Designing a minibinder against an Acinetobacter tetratricopeptide repeat protein

Target sequence: MQKLSMDKNYINYMKFFVIGDLDQAEFFLKKSLENIYDDDDTISMLLQRLGSLVYLKGDEKQAFELYDSSITLTKKSLISLLLYAKFLCYESKKYHSAIDICDSIIEITLSDNYPKTEMEIRKDYYLNEAKKIKKECEQAFKNDSQPNPDASPEK

Starting binder: MSEEEREELLEIMEAIYKRIEDLIENDPGSPITKIIIFELAGLYEFLAEVIDDDELTERFKKLFEKIIEKFEKEEK

The predicted pose of the binder on its target:
């Protein structure tokens, strides 16, 4: 985190993102990601930032891949987990997978292992959003997977 | 961190804060706007921790409450 605040590329990413210049923001964020970091939390955060940025530019598929990469590096990025759950539920319609991610978010927010990199004020937000997404996924799953009587759950 | 570097980060924080306030007040709540606000809040939070200033942390808490109120209003 401290090392990133001295990275000129990351600073420029923030400056351009704030004014809405998504092309320049993406250029500098990618340059920042080229730096050698030995901290998976930092790399995971950068991948999440890039995922959201390409999402804003209309590339939802690439955004999903970047969120997935972010989560693969560390399960500590509650932002990446939340955005990934939203994509699984609303875009991919992979309701069971989305529920699993929501359960992970709920477990992290209720545990003694809440990430030190997250402000406590966000805890209730993450918890409530994960519960909401889970409920919506469960309802959608019942509606989409309501089989006729010959579809045995045993099989 | 030099005083010049600190001042640059503070300028970015103020720009983020004003952009979030503008988006909260002027945007009708599109899904794109929610993503922009959420990302800006994350950048503000990052900078508040780097600078480690109690007043900036308190400003973020109040800003985050405004953001949540905006998101909840749009769900009704």
């Amino acid at each position: 985190m401290q090392k990133l605040s001295m990275d000129k590329n990351y600073i420029n990413y923030m400056k351009f993102f704030v004014i809405g210049d998504l092309d320049q923001a993406e250029f500098f964020l990618k340059k920042s990601l080229e730096n050698i970091y030995d901290d998976d939390d930092t790399i995971s955060m950068l991948l999440q930032r890039l995922g959201s940025l390409v999402y804003l530019k209309g590339d939802e598929k690439q955004a999903f891949e970047l969120y997935d990469s972010s989560i693969t590096l560390t399960k500590k990025s509650l932002i990446s987990l939340l955005l990934y759950a939203k994509f699984l539920c609303y875009e991919s319609k992979k309701y069971h997978s989305a529920i699993d991610i929501c359960d992970s978010i709920i477990e992290i927010t209720l545990s003694d292992n809440y990430p030190k990199t997250e402000m406590e004020i966000r805890k209730d937000y993450y918890l409530n959003e994960a519960k909401k997404i889970k409920k919506e996924c469960e309802q959608a799953f019942k509606n989409d997977s309501q089989p006729n009587p010959d579809a045995s759950p045993e099989k | 961190m030099s005083e010049e570097e600190r001042e640059e980060l503070l300028e970015i924080m103020e720009a983020i804060y004003k952009r979030i306030e503008d988006l909260i007040e002027n945007d009708p709540g599109s899904p794109i706007t929610k993503i922009i606000i959420f990302e800006l809040a994350g950048l503000y939070e990052f900078l508040a921790e780097v600078i480690d200033d109690d007043e900036l942390t308190e400003r973020f808490k109040k800003l985050f409450e405004k953001i949540i109120e905006k998101f909840e209003k749009e769900e009704k």

All structures and effects on binding here come from a model's assessment of the interface, not from measurement.

Trial 1. What does F38H/F60A do, given that binder F38 rests against target I79 and Y125, and binder F60 against target M119? Prediction: binding is essentially unchanged, so the starting design remains the current lead. H38 keeps both neighbours and hydrogen bonds to Y125, while A60 only grazes M119. Either the effects offset each other or neither phenylalanine is essential.

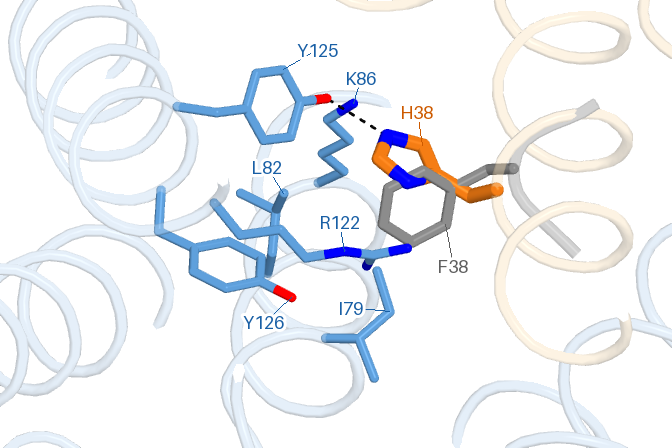
F38H near target I79 and Y125, with the old side chain gray, the new one orange and target residues blue. The close-ups each come from a single predicted structure, whose polar contacts are dashed; the text goes by what most predictions agree on, which may be fewer bonds.

Trial 2. How does E39P/F64M fare? Binder E39 touches target F17, hydrogen bonds to Q48 and S52, and forms a salt bridge with R49. Binder F64 lies against target I121, R122 and Y125. Prediction: binding is reduced. P39 makes none of the polar bonds, and M64 keeps only R122. Both losses may matter, and proline can also strain a helix.

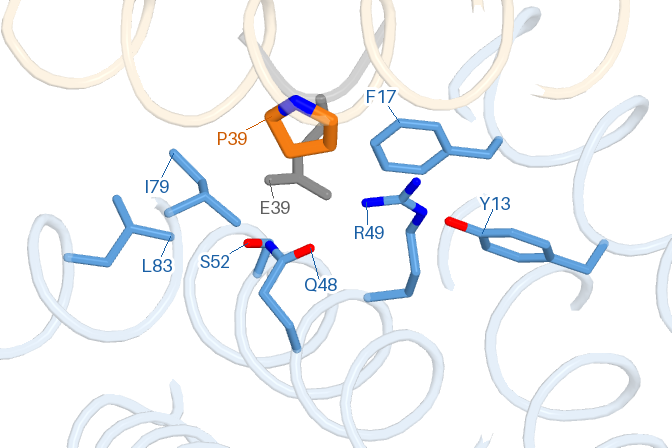
E39P with target F17, Q48, R49 and S52.

Trial 3. What follows from I16W/F38Y, where binder I16 touches target V18 and binder F38 touches target I79 and Y125? Prediction: the design is much less likely to bind. The model cannot place the binder reliably, so there are no new contacts to interpret. Both side chains grow, making crowding a possible cause.

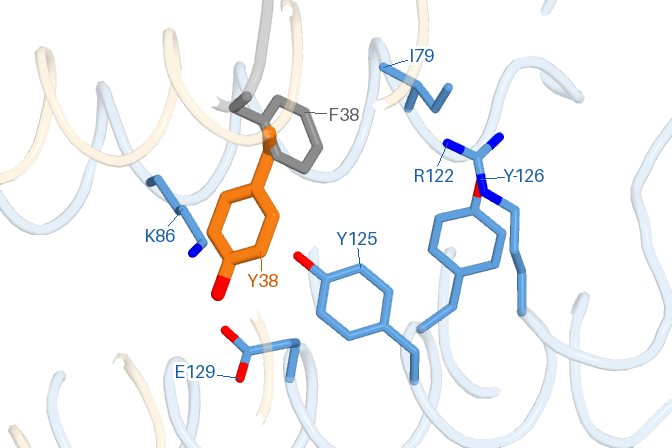
F38Y near target I79 and Y125.

Trial 4. Binder I12 contacts target M14 and K15, and binder I35 contacts target Y55 and L56. What does I12L/I35K do? Prediction: the pair strengthens binding and becomes the current lead. L12 keeps the same partners. K35 retains Y55 and L56, adds S52 and hydrogen bonds to target Y67. Lysine's long carbon chain and polar tip plausibly suit this mixed surface, though L12 may contribute too.

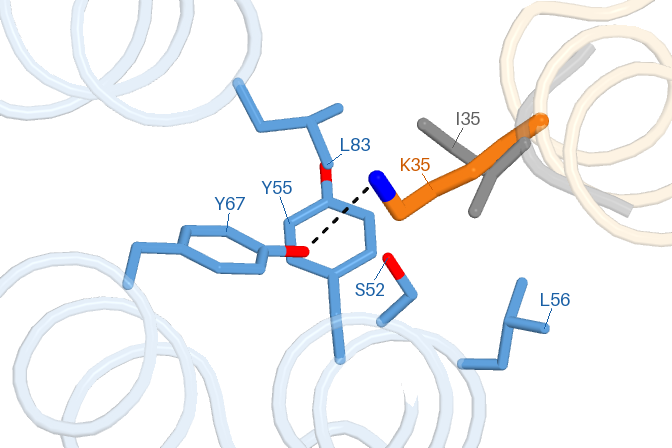
I35K with target S52, Y55, L56 and Y67.

Trial 5. What is the effect of L43H/E49N? Binder L43 sits against target Y13, M14 and R49, while binder E49 just brushes target M119. Prediction: binding is improved, and both changes join the current lead. H43 keeps leucine's partners, reaches F17 and hydrogen bonds to Y13. N49 only skims T117 and M119. A polar ring seems suited to the Y13 site, but removing a negative charge near target E118 might also help.

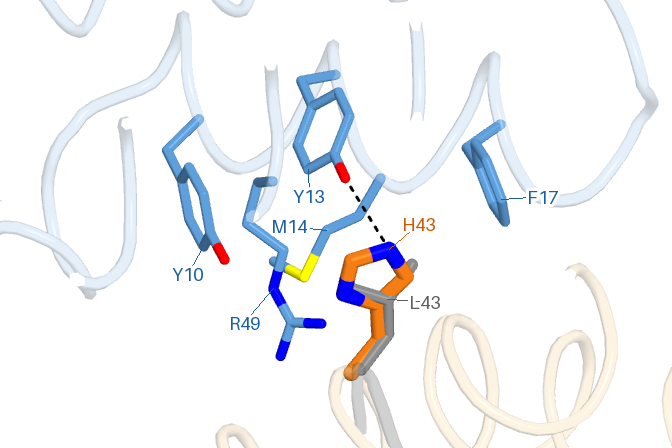
L43H with target Y13, M14, F17 and R49.

Trial 6. How does F64R/I68F compare, when binder F64 covers target I121, R122 and Y125, and binder I68 also touches Y125? Prediction: this design binds more weakly. R64 keeps only I121, and F68 lies against I121 and D124, so both leave Y125. Binder K35 loses its packing too. Binder K34 reaches target Y125 and E129, apparently without making up the loss.

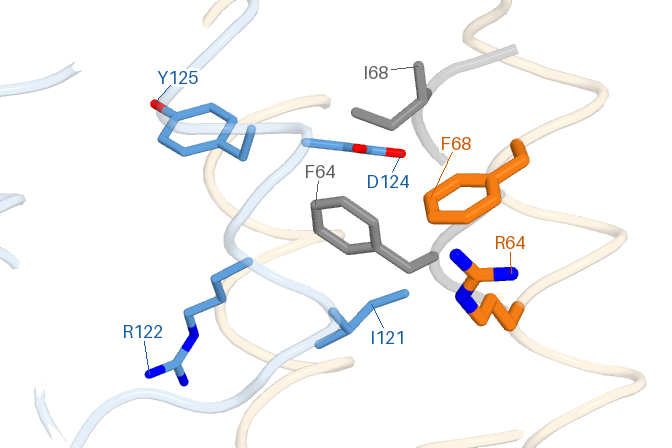
F64R/I68F with target I121, R122, D124 and Y125.

Trial 7. Binder R19 touches target V18 and hydrogen bonds to its backbone. Binder E45, though near target E118, forms a salt bridge with R122 and a hydrogen bond to the M119 backbone. What does R19I/E45R do? Prediction: binding is greatly reduced. I19 still touches V18 but loses the hydrogen bond. R45 bonds to the T117 backbone and puts a positive charge beside R122, so attraction probably turns to repulsion.

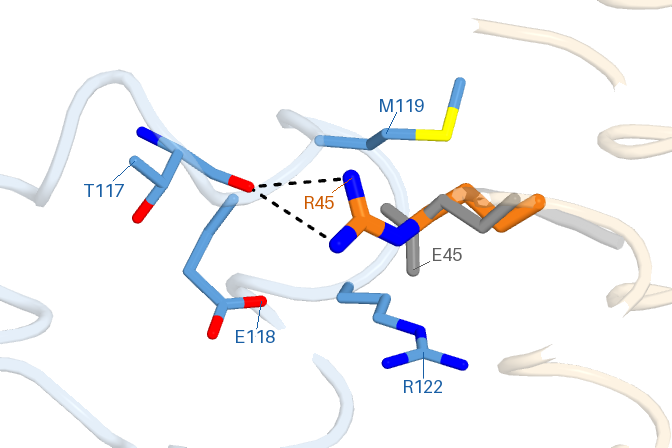
E45R with target T117, E118, M119 and R122.

Trial 8. What happens with K61R/F64R, where both old binder residues touch target I121, and F64 also meets R122 and Y125? Prediction: the pair weakens binding sharply. R61 has no stable partner, R64 keeps only I121, and binder T57 and F60 lose target M119. The third helix appears to loosen its hold on this patch.

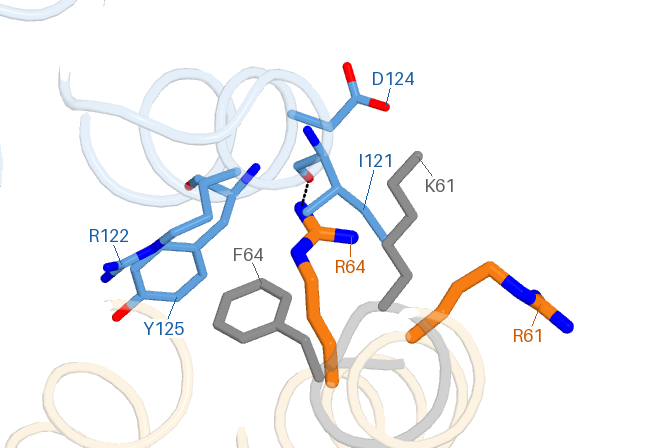
K61R/F64R with target I121, R122, D124 and Y125.

Trial 9. Binder K34 has no lasting target contact, while binder F64 lies on target I121, R122 and Y125. How does K34Q/F64R fare? Prediction: the design binds far more weakly. Neither new residue holds a steady contact, and binder E45 loses its bond to the target M119 backbone. Since K34 had no contact to lose, F64R is the likelier cause, though it is not tested alone.

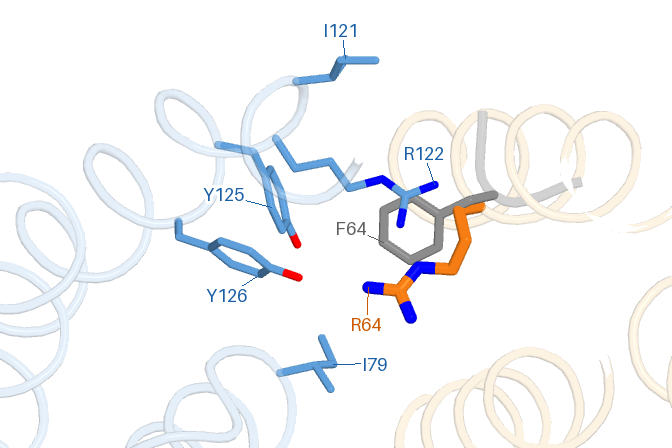
F64R near target I121, R122 and Y125.

Trial 10. What does K35W/E39Q do? Binder K35 touches target S52, Y55 and L56 and bonds to Y67, while binder E39 engages target F17, Q48, R49 and S52. Prediction: binding is reduced. W35 reaches L83 and F87 but loses L56 and the Y67 hydrogen bond. Q39 bonds to Y13, Q48 and the R49 backbone, without a salt bridge. Tryptophan's bulk may fit poorly, although the contacts do not settle the cause.

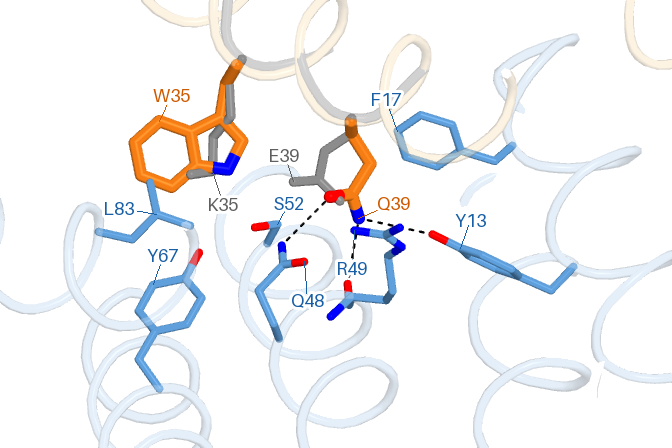
K35W/E39Q with target Y13, Q48, R49, S52, Y67 and L83.

Trial 11. What about K35T/E39T, which replaces the same binder residues and their polar links to target Y67, Q48, S52 and R49? Prediction: binding stays about level, and the current lead is kept. T35 touches only Y55 and L56, and T39 only F17. Those polar links therefore seem dispensable, which cautions against using them to explain trials 2, 4 and 10.

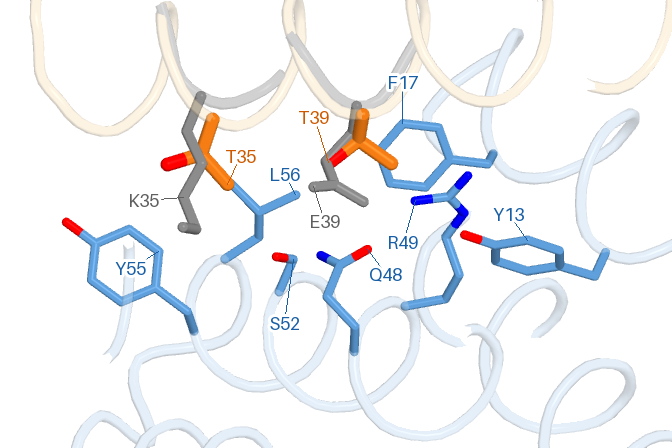
K35T/E39T with target F17, R49, S52, Y55 and L56.

Trial 12. Binder E8 forms a salt bridge with target K15, and binder E65 touches target I121. What does E8L/E65R do? Prediction: binding is effectively unchanged, and neither change is carried forward. L8 makes no steady contact, while R65 still touches I121. The K15 bridge may be worth little, as is common for charge pairs exposed to water.

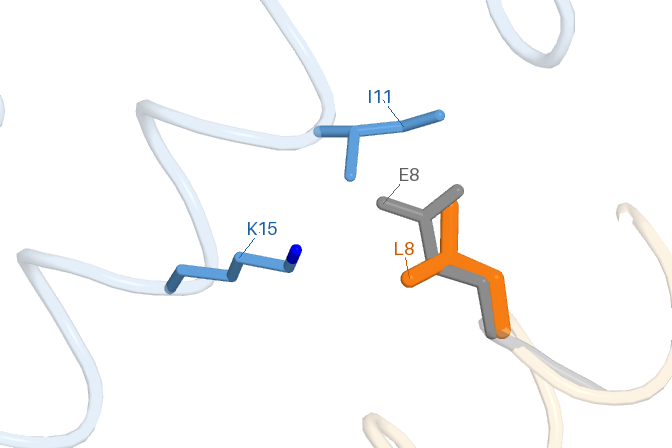
E8L with target I11 and K15.

Trial 13. How does I16F/F64Y fare, with binder I16 on target V18 and binder F64 on target I121, R122 and Y125? Prediction: the design is less likely to bind. F16 spreads onto M14 and F17, but Y64 loses Y125. Binder K35 and E39 also lose their bonds to target Y67 and R49. The larger side chains may shift how the binder sits.

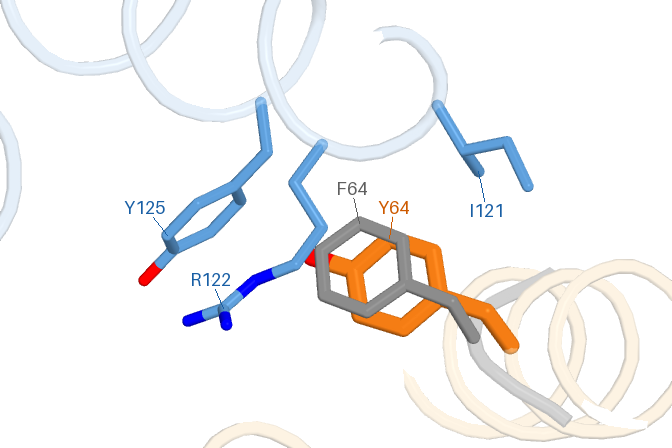
F64Y with target I121, R122 and Y125.

Trial 14. What results from N49K/F64R, where binder N49 skims target T117 and M119, and binder F64 covers target I121, R122 and Y125? Prediction: binding is strongly reduced. K49 only brushes M119. R64 keeps I121 and forms a salt bridge with D124, but leaves R122 and Y125. A charge pair seems a poor substitute for the ring's broad contact.

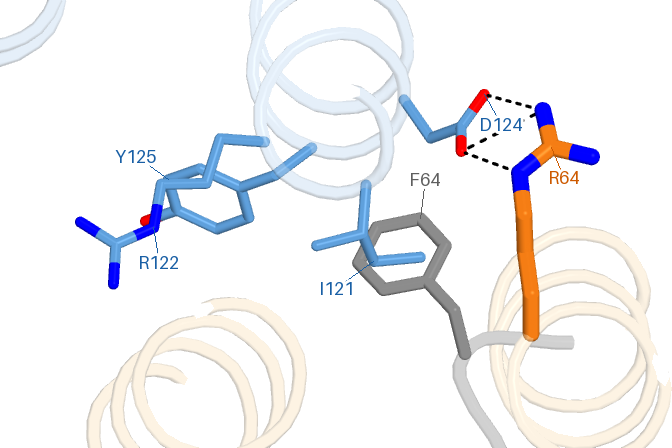
F64R with target I121, R122, D124 and Y125.

Trial 15. Binder H43 hydrogen bonds to target Y13 and touches M14, F17 and R49, while binder F64 meets target I121, R122 and Y125. What does H43I/F64M do? Prediction: the pair weakens binding substantially. I43 loses the hydrogen bond and R49, and M64 only grazes I121 and R122. The drop is larger than with F64M in trial 2, hinting that H43 matters, though the backgrounds differ.

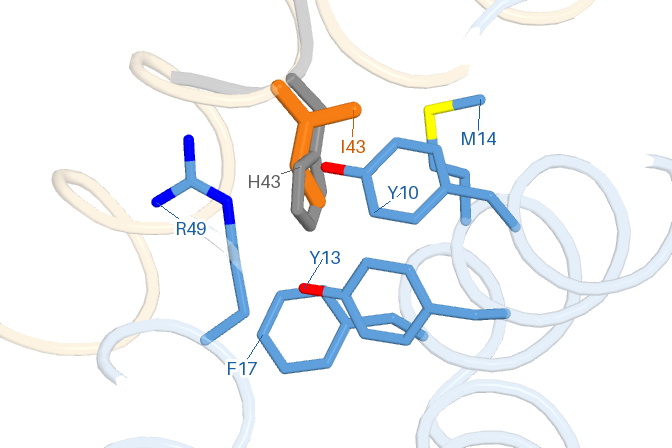
H43I with target Y13, M14, F17 and R49.

Trial 16. What is the effect of F38Y/E45V? Binder F38 touches target Y125, and binder E45 bonds to target R122 and the M119 backbone. Prediction: the design binds much more weakly. Y38 keeps Y125, but V45 makes neither bond, and binder E75 loses its salt bridge with target K132. Losing E45 is a plausible cause, yet F38Y also appears in trial 3 and may share responsibility.

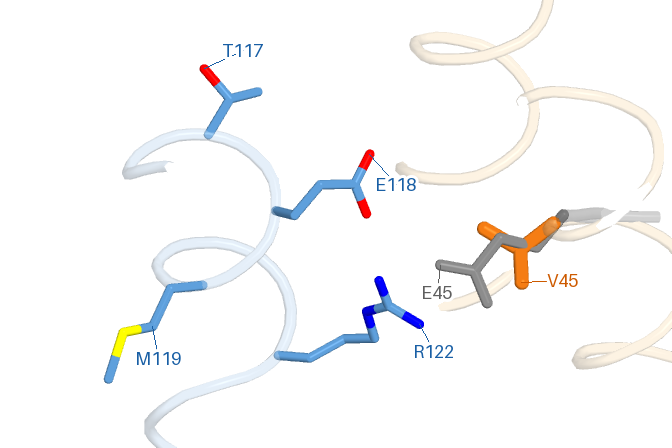
E45V with target T117, E118, M119 and R122.

The best design overall comes from trial 5 and carries I12L/I35K/L43H/E49N. It is predicted to bind much more tightly than the starting design, with a confidently modelled interface.

Final binder: MSEEEREELLELMEAIYKRIEDLIENDPGSPITKKIIFELAGHYEFLANVIDDDELTERFKKLFEKIIEKFEKEEK

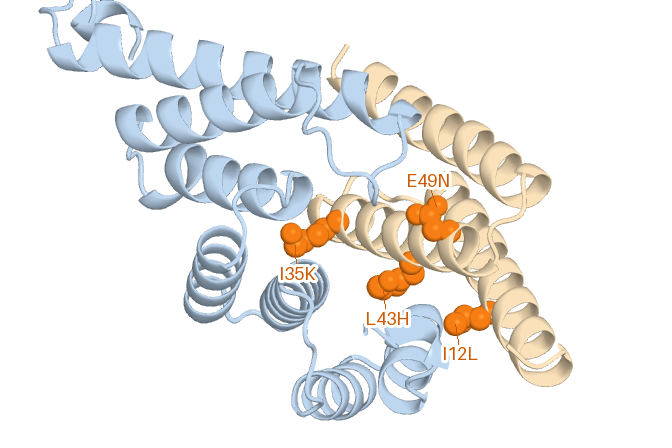
The final complex, with the target pale blue, the binder pale orange and side chains that differ from the start as orange spheres.

The predictions favor a binder that covers two target regions. Around target Y13, M14, F17 and V18, they favor nonpolar residues at binder 12, 16 and 40, with histidine at 43 to hydrogen bond to Y13. Next to these, lysine at binder 35 suits target Y55, L56 and Y67, though threonines at 35 and 39 together do about as well. Around target M119, I121, R122 and Y125, they favor phenylalanine at binder 64 for broad packing and glutamate at 45 to pair with R122. Binder positions 8, 60 and 65 appear more tolerant.

The predictions argue against replacing binder F64 or E45, and against large aromatics at 16 or 35, tyrosine at 38 and proline at 39. Every change was tried with a partner, so these preferences for individual positions remain inferences.